Designing a nanobody against Protein SEC13 homolog

Target sequence: IGCNAVSWGPVMAPMGGGTPQGPCGQKPIRRFVSGGCDNLVKIWREKDGQWVEEQKLEAHSDWVRDVAWAPSIGLPISTIASCAQDGRVYVWRCEDPSGSSWVAKLLHKFGDVVWHVSWSITGSILAVSGGDNRVTLWQESQQGQWVCVSDVDKSPDGSDDQP

Starting nanobody, numbered sequentially along the chain: QVKLQESGGGLVQPGGSLRLSCASSVPVFSIDSMGWYRQAPGKQRELVAGINSGGNTNYADSVKGRFTISRDDAKNTVFLQMNSLTTEDTAVYYCNADVTRGTTLMEYWGQGTQVTVSS

Predicted complex (target, then binder):
């Protein structure tokens, strides 16, 4: 079973950073996310020189085509986007510092395969591209709803200055 | 549990219009995505139109410009306005709702409503 995409997560401080006891004894937490033909988004963590599967995220119903871990801006929130052959894009969030409590939000159900997802440098905008050569830009509202804020490939005659 | 009930199907002449309704047993704003699929005899079920919780819509190329999906939160209902119908639109139309729970997608389906376009 093939793996189609990987994305590095940000390096995270260990739990219990308020009272470290050893000199430089704490190791940063390193994770990455993968997506593949088993329809799973998987989170991997480095432990003692080995990479172990930490989480299985099971919402997709067909091959996962791309995954992207959003950059950290100093908040203790982890955010992952995934897209798949099922035409769906999910945003996965973990506000739990231990990294164990992930929640999915379906961003949008497209009518065709979604090939790529990519976060802006700040992690505030998700770019999504599919098989119809359309690129859409998405932002989360204050109410937690995902809204398309731009359609890049569909407006040559209606051009404006939208970002 | 989410229960979906379709209505509004029937027989119509080519060039005519129909409006399908899908009533939800739960508030539609709490559902991540709702939409309409159709299945013609001998064909696979295909997405016709969808609407996410933020109000963004998506349409199959074959219906773009002729069909309009909309949502009425006060009635807990999603509508599909179908204009300029052709015989190729003949199918059973199904309402669908997608709700995420934790890390899992829960899919809910109505029983379907027949749309027949013929002279």

All structures and effects here come from comparing computed models of the interface, and none is measured.

What does L105S, in CDR3, do to the starting design?

Result: Predicted affinity falls. The binder's Leu105 rests against target Arg88, whereas the serine variant cannot be placed reliably. A small polar side chain probably makes poor cover for the arginine's hydrocarbon stem. The starting sequence remains the working design.

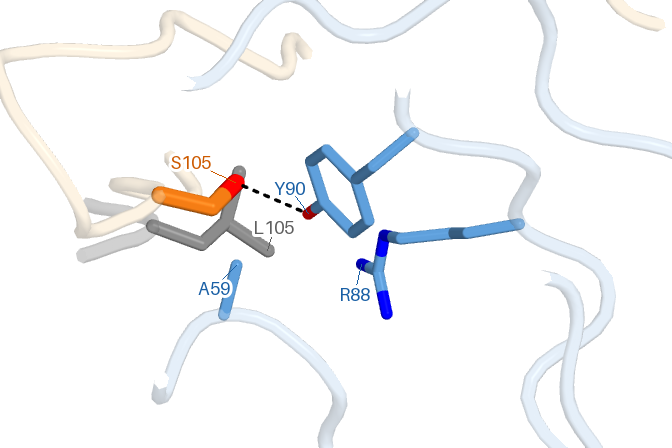
L105S near target Ala59, Arg88 and Tyr90, with the old side chain gray, the new one orange and target residues blue. Throughout, dashed lines are the polar contacts of just the one model drawn; the text goes by what most predictions agree on, which may be fewer bonds.

How does the nanobody fare with S53T in CDR2 and T100S in CDR3?

Result: It is much less likely to bind, by the model. The binder's Ser53 only grazes the target, but Thr100 lies against target Tyr90 and Ala104 and hydrogen-bonds to the latter's backbone. Losing threonine's methyl group may loosen that fit, though the variant has no dependable structure and either substitution could be responsible. Both are dropped.

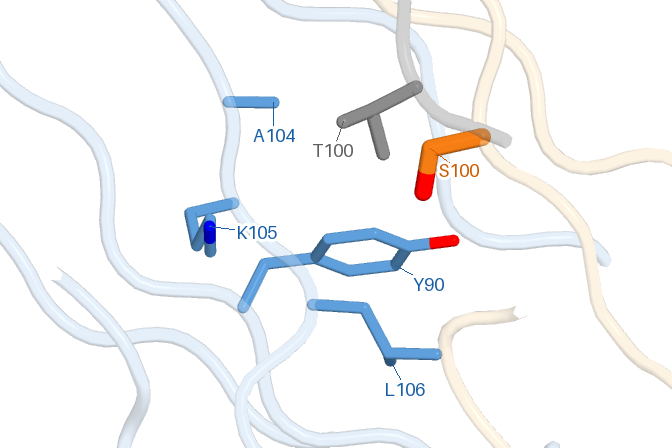
T100S beside target Tyr90, Ala104, Lys105 and Leu106.

What happens with S33W in CDR1 and N56T in CDR2?

Result: The modelled interaction gets stronger. Where serine hardly reached the target, Trp33 lies against Lys109 and hydrogen-bonds to its backbone. Thr56 keeps asparagine's contact with target Trp138 and its hydrogen bond to the Cys148 backbone, but leaves Val147. Elsewhere, the binder's Asn58 shifts from target Phe110 to His108, and target Lys109 trades a hydrogen bond with Asn96 for a salt bridge with Glu107. The large indole plausibly fills empty space, but its share cannot be separated from threonine's. Both substitutions enter the working design.

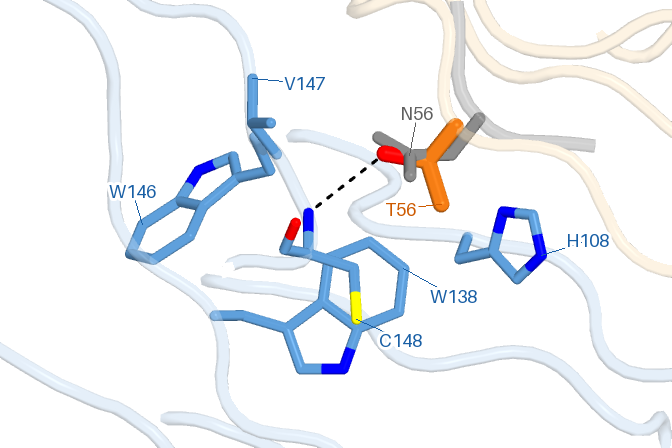
N56T among target His108, Trp138, Val147 and Cys148.

What follows from N58P, in CDR2?

Result: Predicted affinity falls sharply. The binder's Asn58 hydrogen-bonds to target His108 and the backbone of Lys109, and the proline variant finds no convincing placement. Proline cannot donate hydrogen bonds and constrains the backbone, so it may distort this stretch of the nanobody. Asparagine stays.

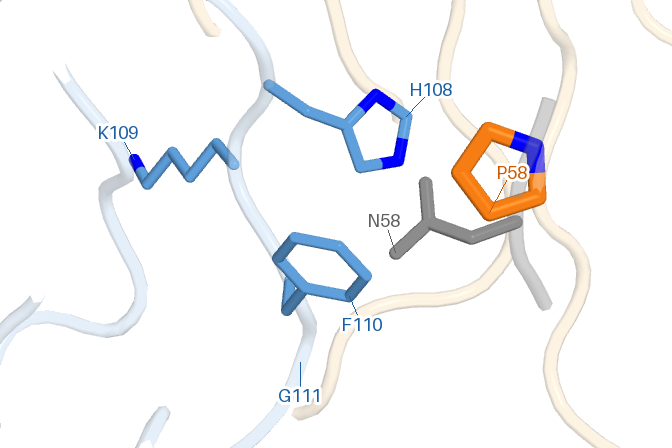
N58P next to target His108, Lys109, Phe110 and Gly111.

How does D32E, in CDR1, affect the working design?

Result: The variant is more likely to bind, by the model. Asp32 forms a salt bridge with target Lys105; glutamate gives this up and hydrogen-bonds to the backbone of target Leu106, still lying against that residue. The binder's Thr100 gains a hydrogen bond to target Tyr90, while Asp98 loses its bridge to Lys109. Longer reach to the strand's backbone seems to outweigh the lost charge pairs. Glu32 is carried forward.

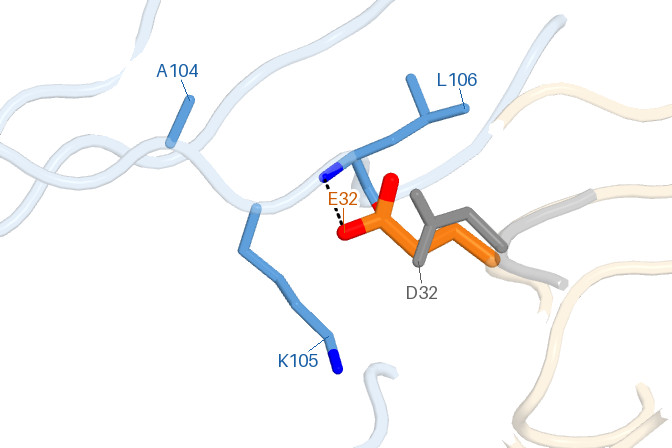
D32E alongside target Ala104, Lys105 and Leu106.

What is the effect of T103G, in CDR3?

Result: Predicted affinity is about unchanged. Glycine preserves the main-chain hydrogen bond with target Ala59 but loses threonine's contact with Trp92, and the binder's Gly102 loses its main-chain bond with target Ala104. The threonine side chain apparently contributes little overall. The working design keeps Thr103.

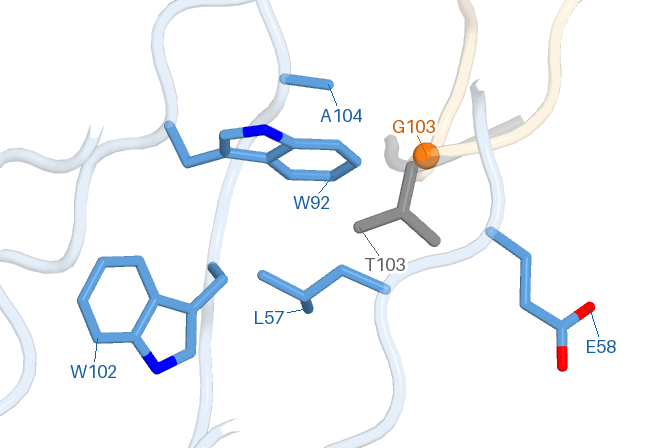
T103G near target Leu57, Trp92, Trp102 and Ala104.

What does N52L, in CDR2, do?

Result: The modelled interaction gets much weaker, and the variant's position on the target is uncertain. The binder's Asn52 hydrogen-bonds to the backbones of target Leu107 and Trp146. Leucine is similar in size but has no amide, so it probably leaves those polar groups without partners. Asn52 is retained.

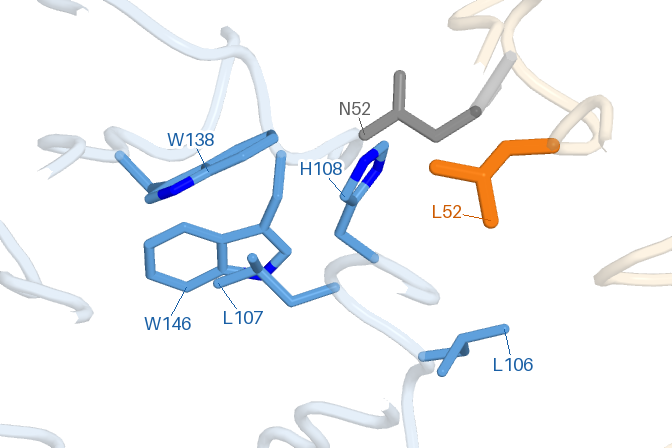
N52L among target Leu107, His108, Trp138 and Trp146.

What about F29Y, in CDR1?

Result: The modelled interaction holds roughly steady. Phe29 only brushes target Gln145, and tyrosine makes no consistent contact, so the added hydroxyl seems to have nothing to engage. Phenylalanine stays.

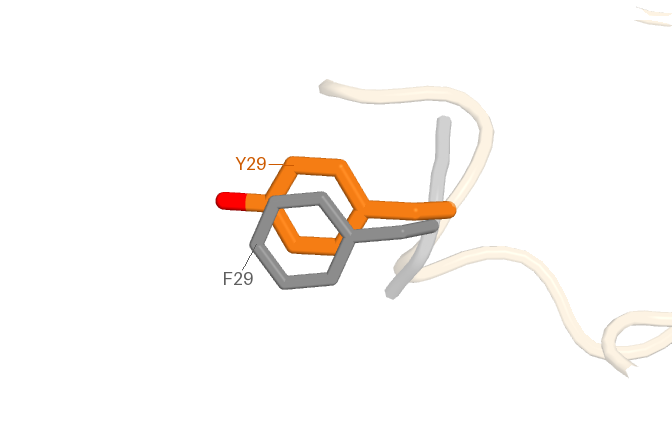
F29Y, with no target residue close enough to be drawn.

How do G54K in CDR2 and D98I in CDR3 fare together?

Result: Predicted affinity drops steeply, and no trustworthy complex emerges. The binder's Gly54 skims target Gln145, Trp146 and Val147, where lysine may not fit. Asp98 forms a salt bridge with target Arg88, which uncharged isoleucine cannot do. Either change could explain the loss, and neither is kept.

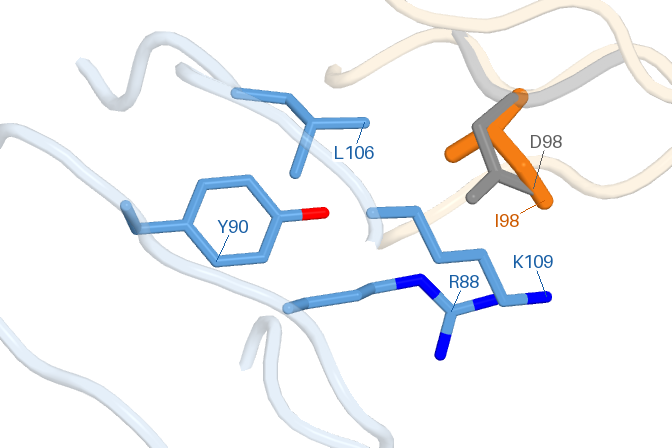
D98I, overlaid on the earlier design's pose, near target Arg88, Tyr90, Leu106 and Lys109.

What comes of N58W in CDR2 with L105P in CDR3?

Result: Predicted affinity rises. Trp58 exchanges asparagine's hydrogen bonds for contact with the target loop at Phe110 and Gly111. Pro105 sits against target Ala59 instead of Arg88. Hydrogen bonds from the binder's Thr100 to target Tyr90 and from Thr103 to Ala59 disappear. Broad aromatic packing and a stiffer CDR3 could each compensate, but the pair does not reveal which matters more. Both join the working design.

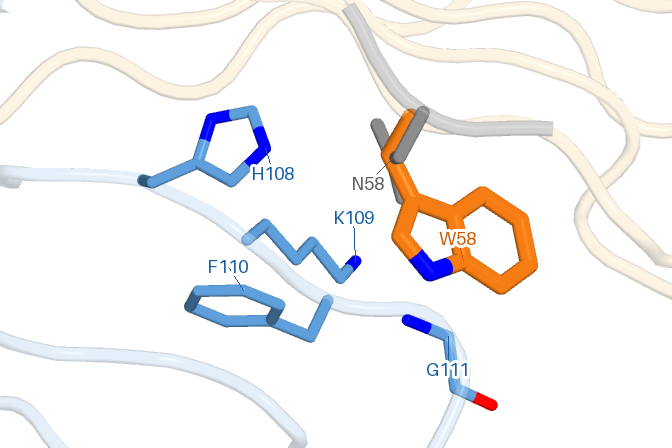
N58W beside target His108, Lys109, Phe110 and Gly111.

What happens with W58Y in CDR2 and N96T in CDR3?

Result: The nanobody is less likely to bind, by the model. Tyr58 touches target Gly111 but not Phe110. Asn96 has only marginal contact with target Lys109, and threonine has no lasting contact. The smaller ring is a plausible cause, although N96T may contribute. The working design is unchanged.

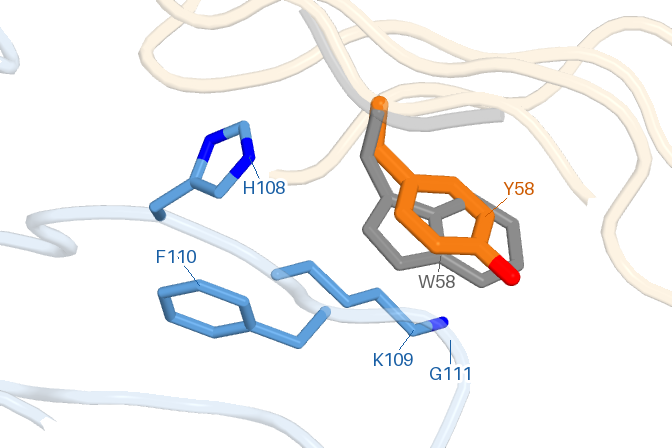
W58Y near target Lys109, Phe110 and Gly111.

What do S53K and W58F, both in CDR2, do?

Result: The modelled interaction weakens greatly. Phe58, like tyrosine, reaches target Gly111 but misses Phe110. Lys53 leans on target Gln145, replacing the hydrogen bond made by serine's backbone. The binder's Trp33 also loses its hold on target His108 and the Lys109 backbone, suggesting a disturbance that spreads beyond the substituted sites. Neither substitution is adopted.

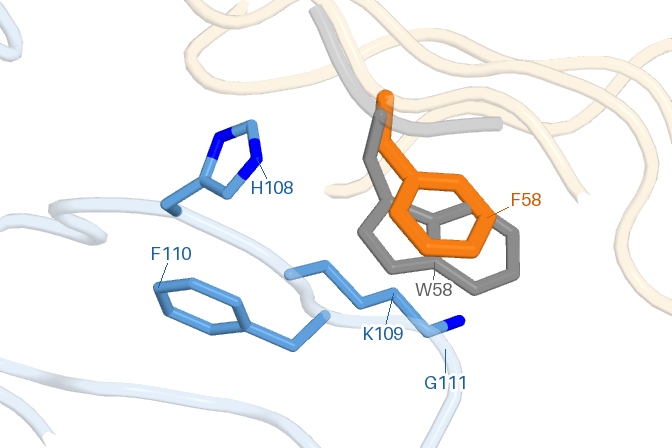
W58F near target Lys109, Phe110 and Gly111.

How does the design respond to G54V, in CDR2?

Result: It becomes far less likely to bind, by the model. Valine presses on target Gln145 and Val147, but the binder's Trp33, Asn52 and Thr56 lose hydrogen bonds to the backbones of target Lys109, Trp146 and Cys148, respectively. A side chain here probably props the loop away from the target or changes its turn. Gly54 remains.

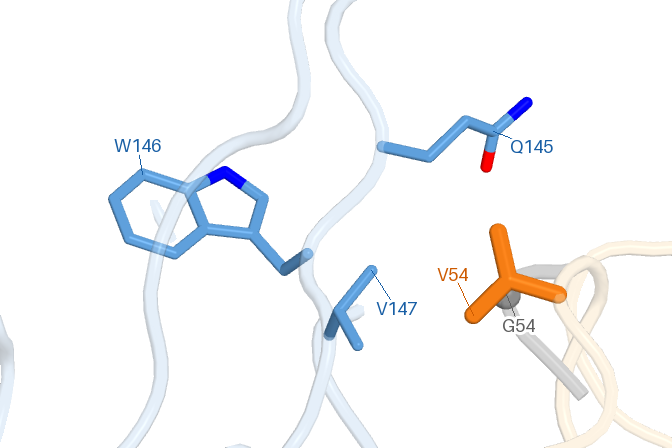
G54V against target Gln145, Trp146 and Val147.

What is the outcome of T56W with W58Q, both in CDR2?

Result: There is a large fall in predicted affinity. Trp56 spreads over target His108, Thr136, Trp138 and Cys148 but lacks threonine's hydrogen bond to the Cys148 backbone. Gln58 touches target Phe110 and makes hydrogen bonds like those of the earlier asparagine, while leaving Gly111. The added contacts may not make up for the lost bond at 56 or the lost indole at 58. Both substitutions are set aside.

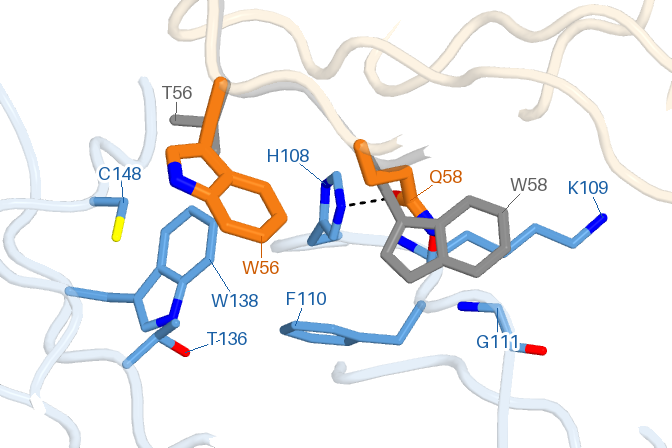
T56W and W58Q with target His108, Phe110, Trp138 and Cys148.

What does D98E, in CDR3, do?

Result: The modelled interaction gets stronger. In the working design, Asp98 again pairs with target Lys109 as well as Arg88, and touches Leu106. Glutamate keeps all of these, while the binder's Thr100 recovers a hydrogen bond to the backbone of target Ala104. The extra methylene may let the charges meet while CDR3 settles more comfortably. Glu98 is kept.

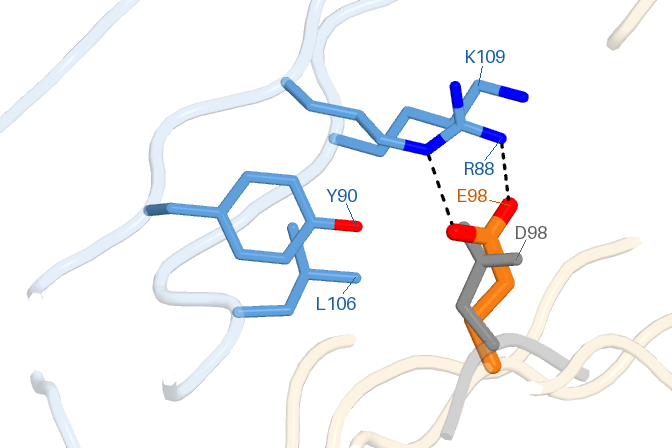
D98E among target Arg88, Tyr90, Leu106 and Lys109.

This variant is the best overall. It carries D32E, S33W, N56T, N58W, D98E and L105P, with a confidently modelled interface and much higher predicted affinity than the start.

Final sequence: QVKLQESGGGLVQPGGSLRLSCASSVPVFSIEWMGWYRQAPGKQRELVAGINSGGTTWYADSVKGRFTISRDDAKNTVFLQMNSLTTEDTAVYYCNAEVTRGTTPMEYWGQGTQVTVSS

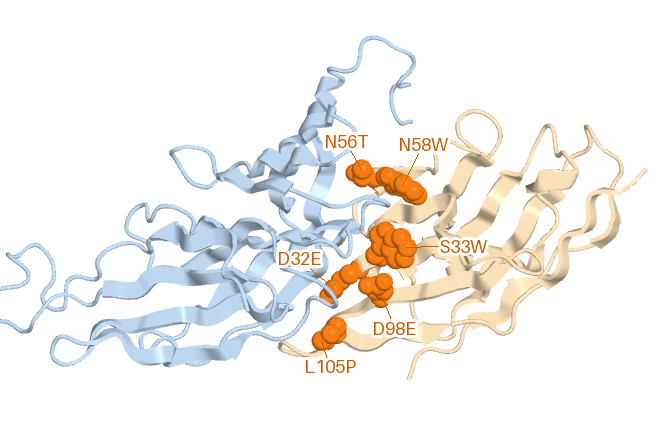
The final complex, with the target pale blue, the binder pale orange and side chains that differ from the start as orange spheres.

For this target, the predictions favor hydrogen bonds to exposed strand backbone: from the binder's Glu32 to target Leu106, Trp33 to Lys109, Asn52 to Leu107 and Trp146, Thr56 to Cys148, and Thr100 and Gly102 to Ala104. They favor an acid at binder position 98, preferably glutamate, between target Arg88 and Lys109, with framework Tyr37 also bonding to that lysine. Tryptophans at binder positions 33 and 58 appear to suit target Leu106 through Gly111, and nonpolar leucine or proline is accommodated at 105, though the tryptophans and proline arrived only in paired substitutions.

The predictions argue against bulk at binder position 54, a nonpolar replacement for Asn52, proline at 58 and serine at 105. Less certainly, they discourage replacing Ser53 or shrinking Trp58, while the changes tried at 29 and 103 matter little. Above all, they disfavor extra packing that costs hydrogen bonds to the target's strands around Trp146 and Cys148.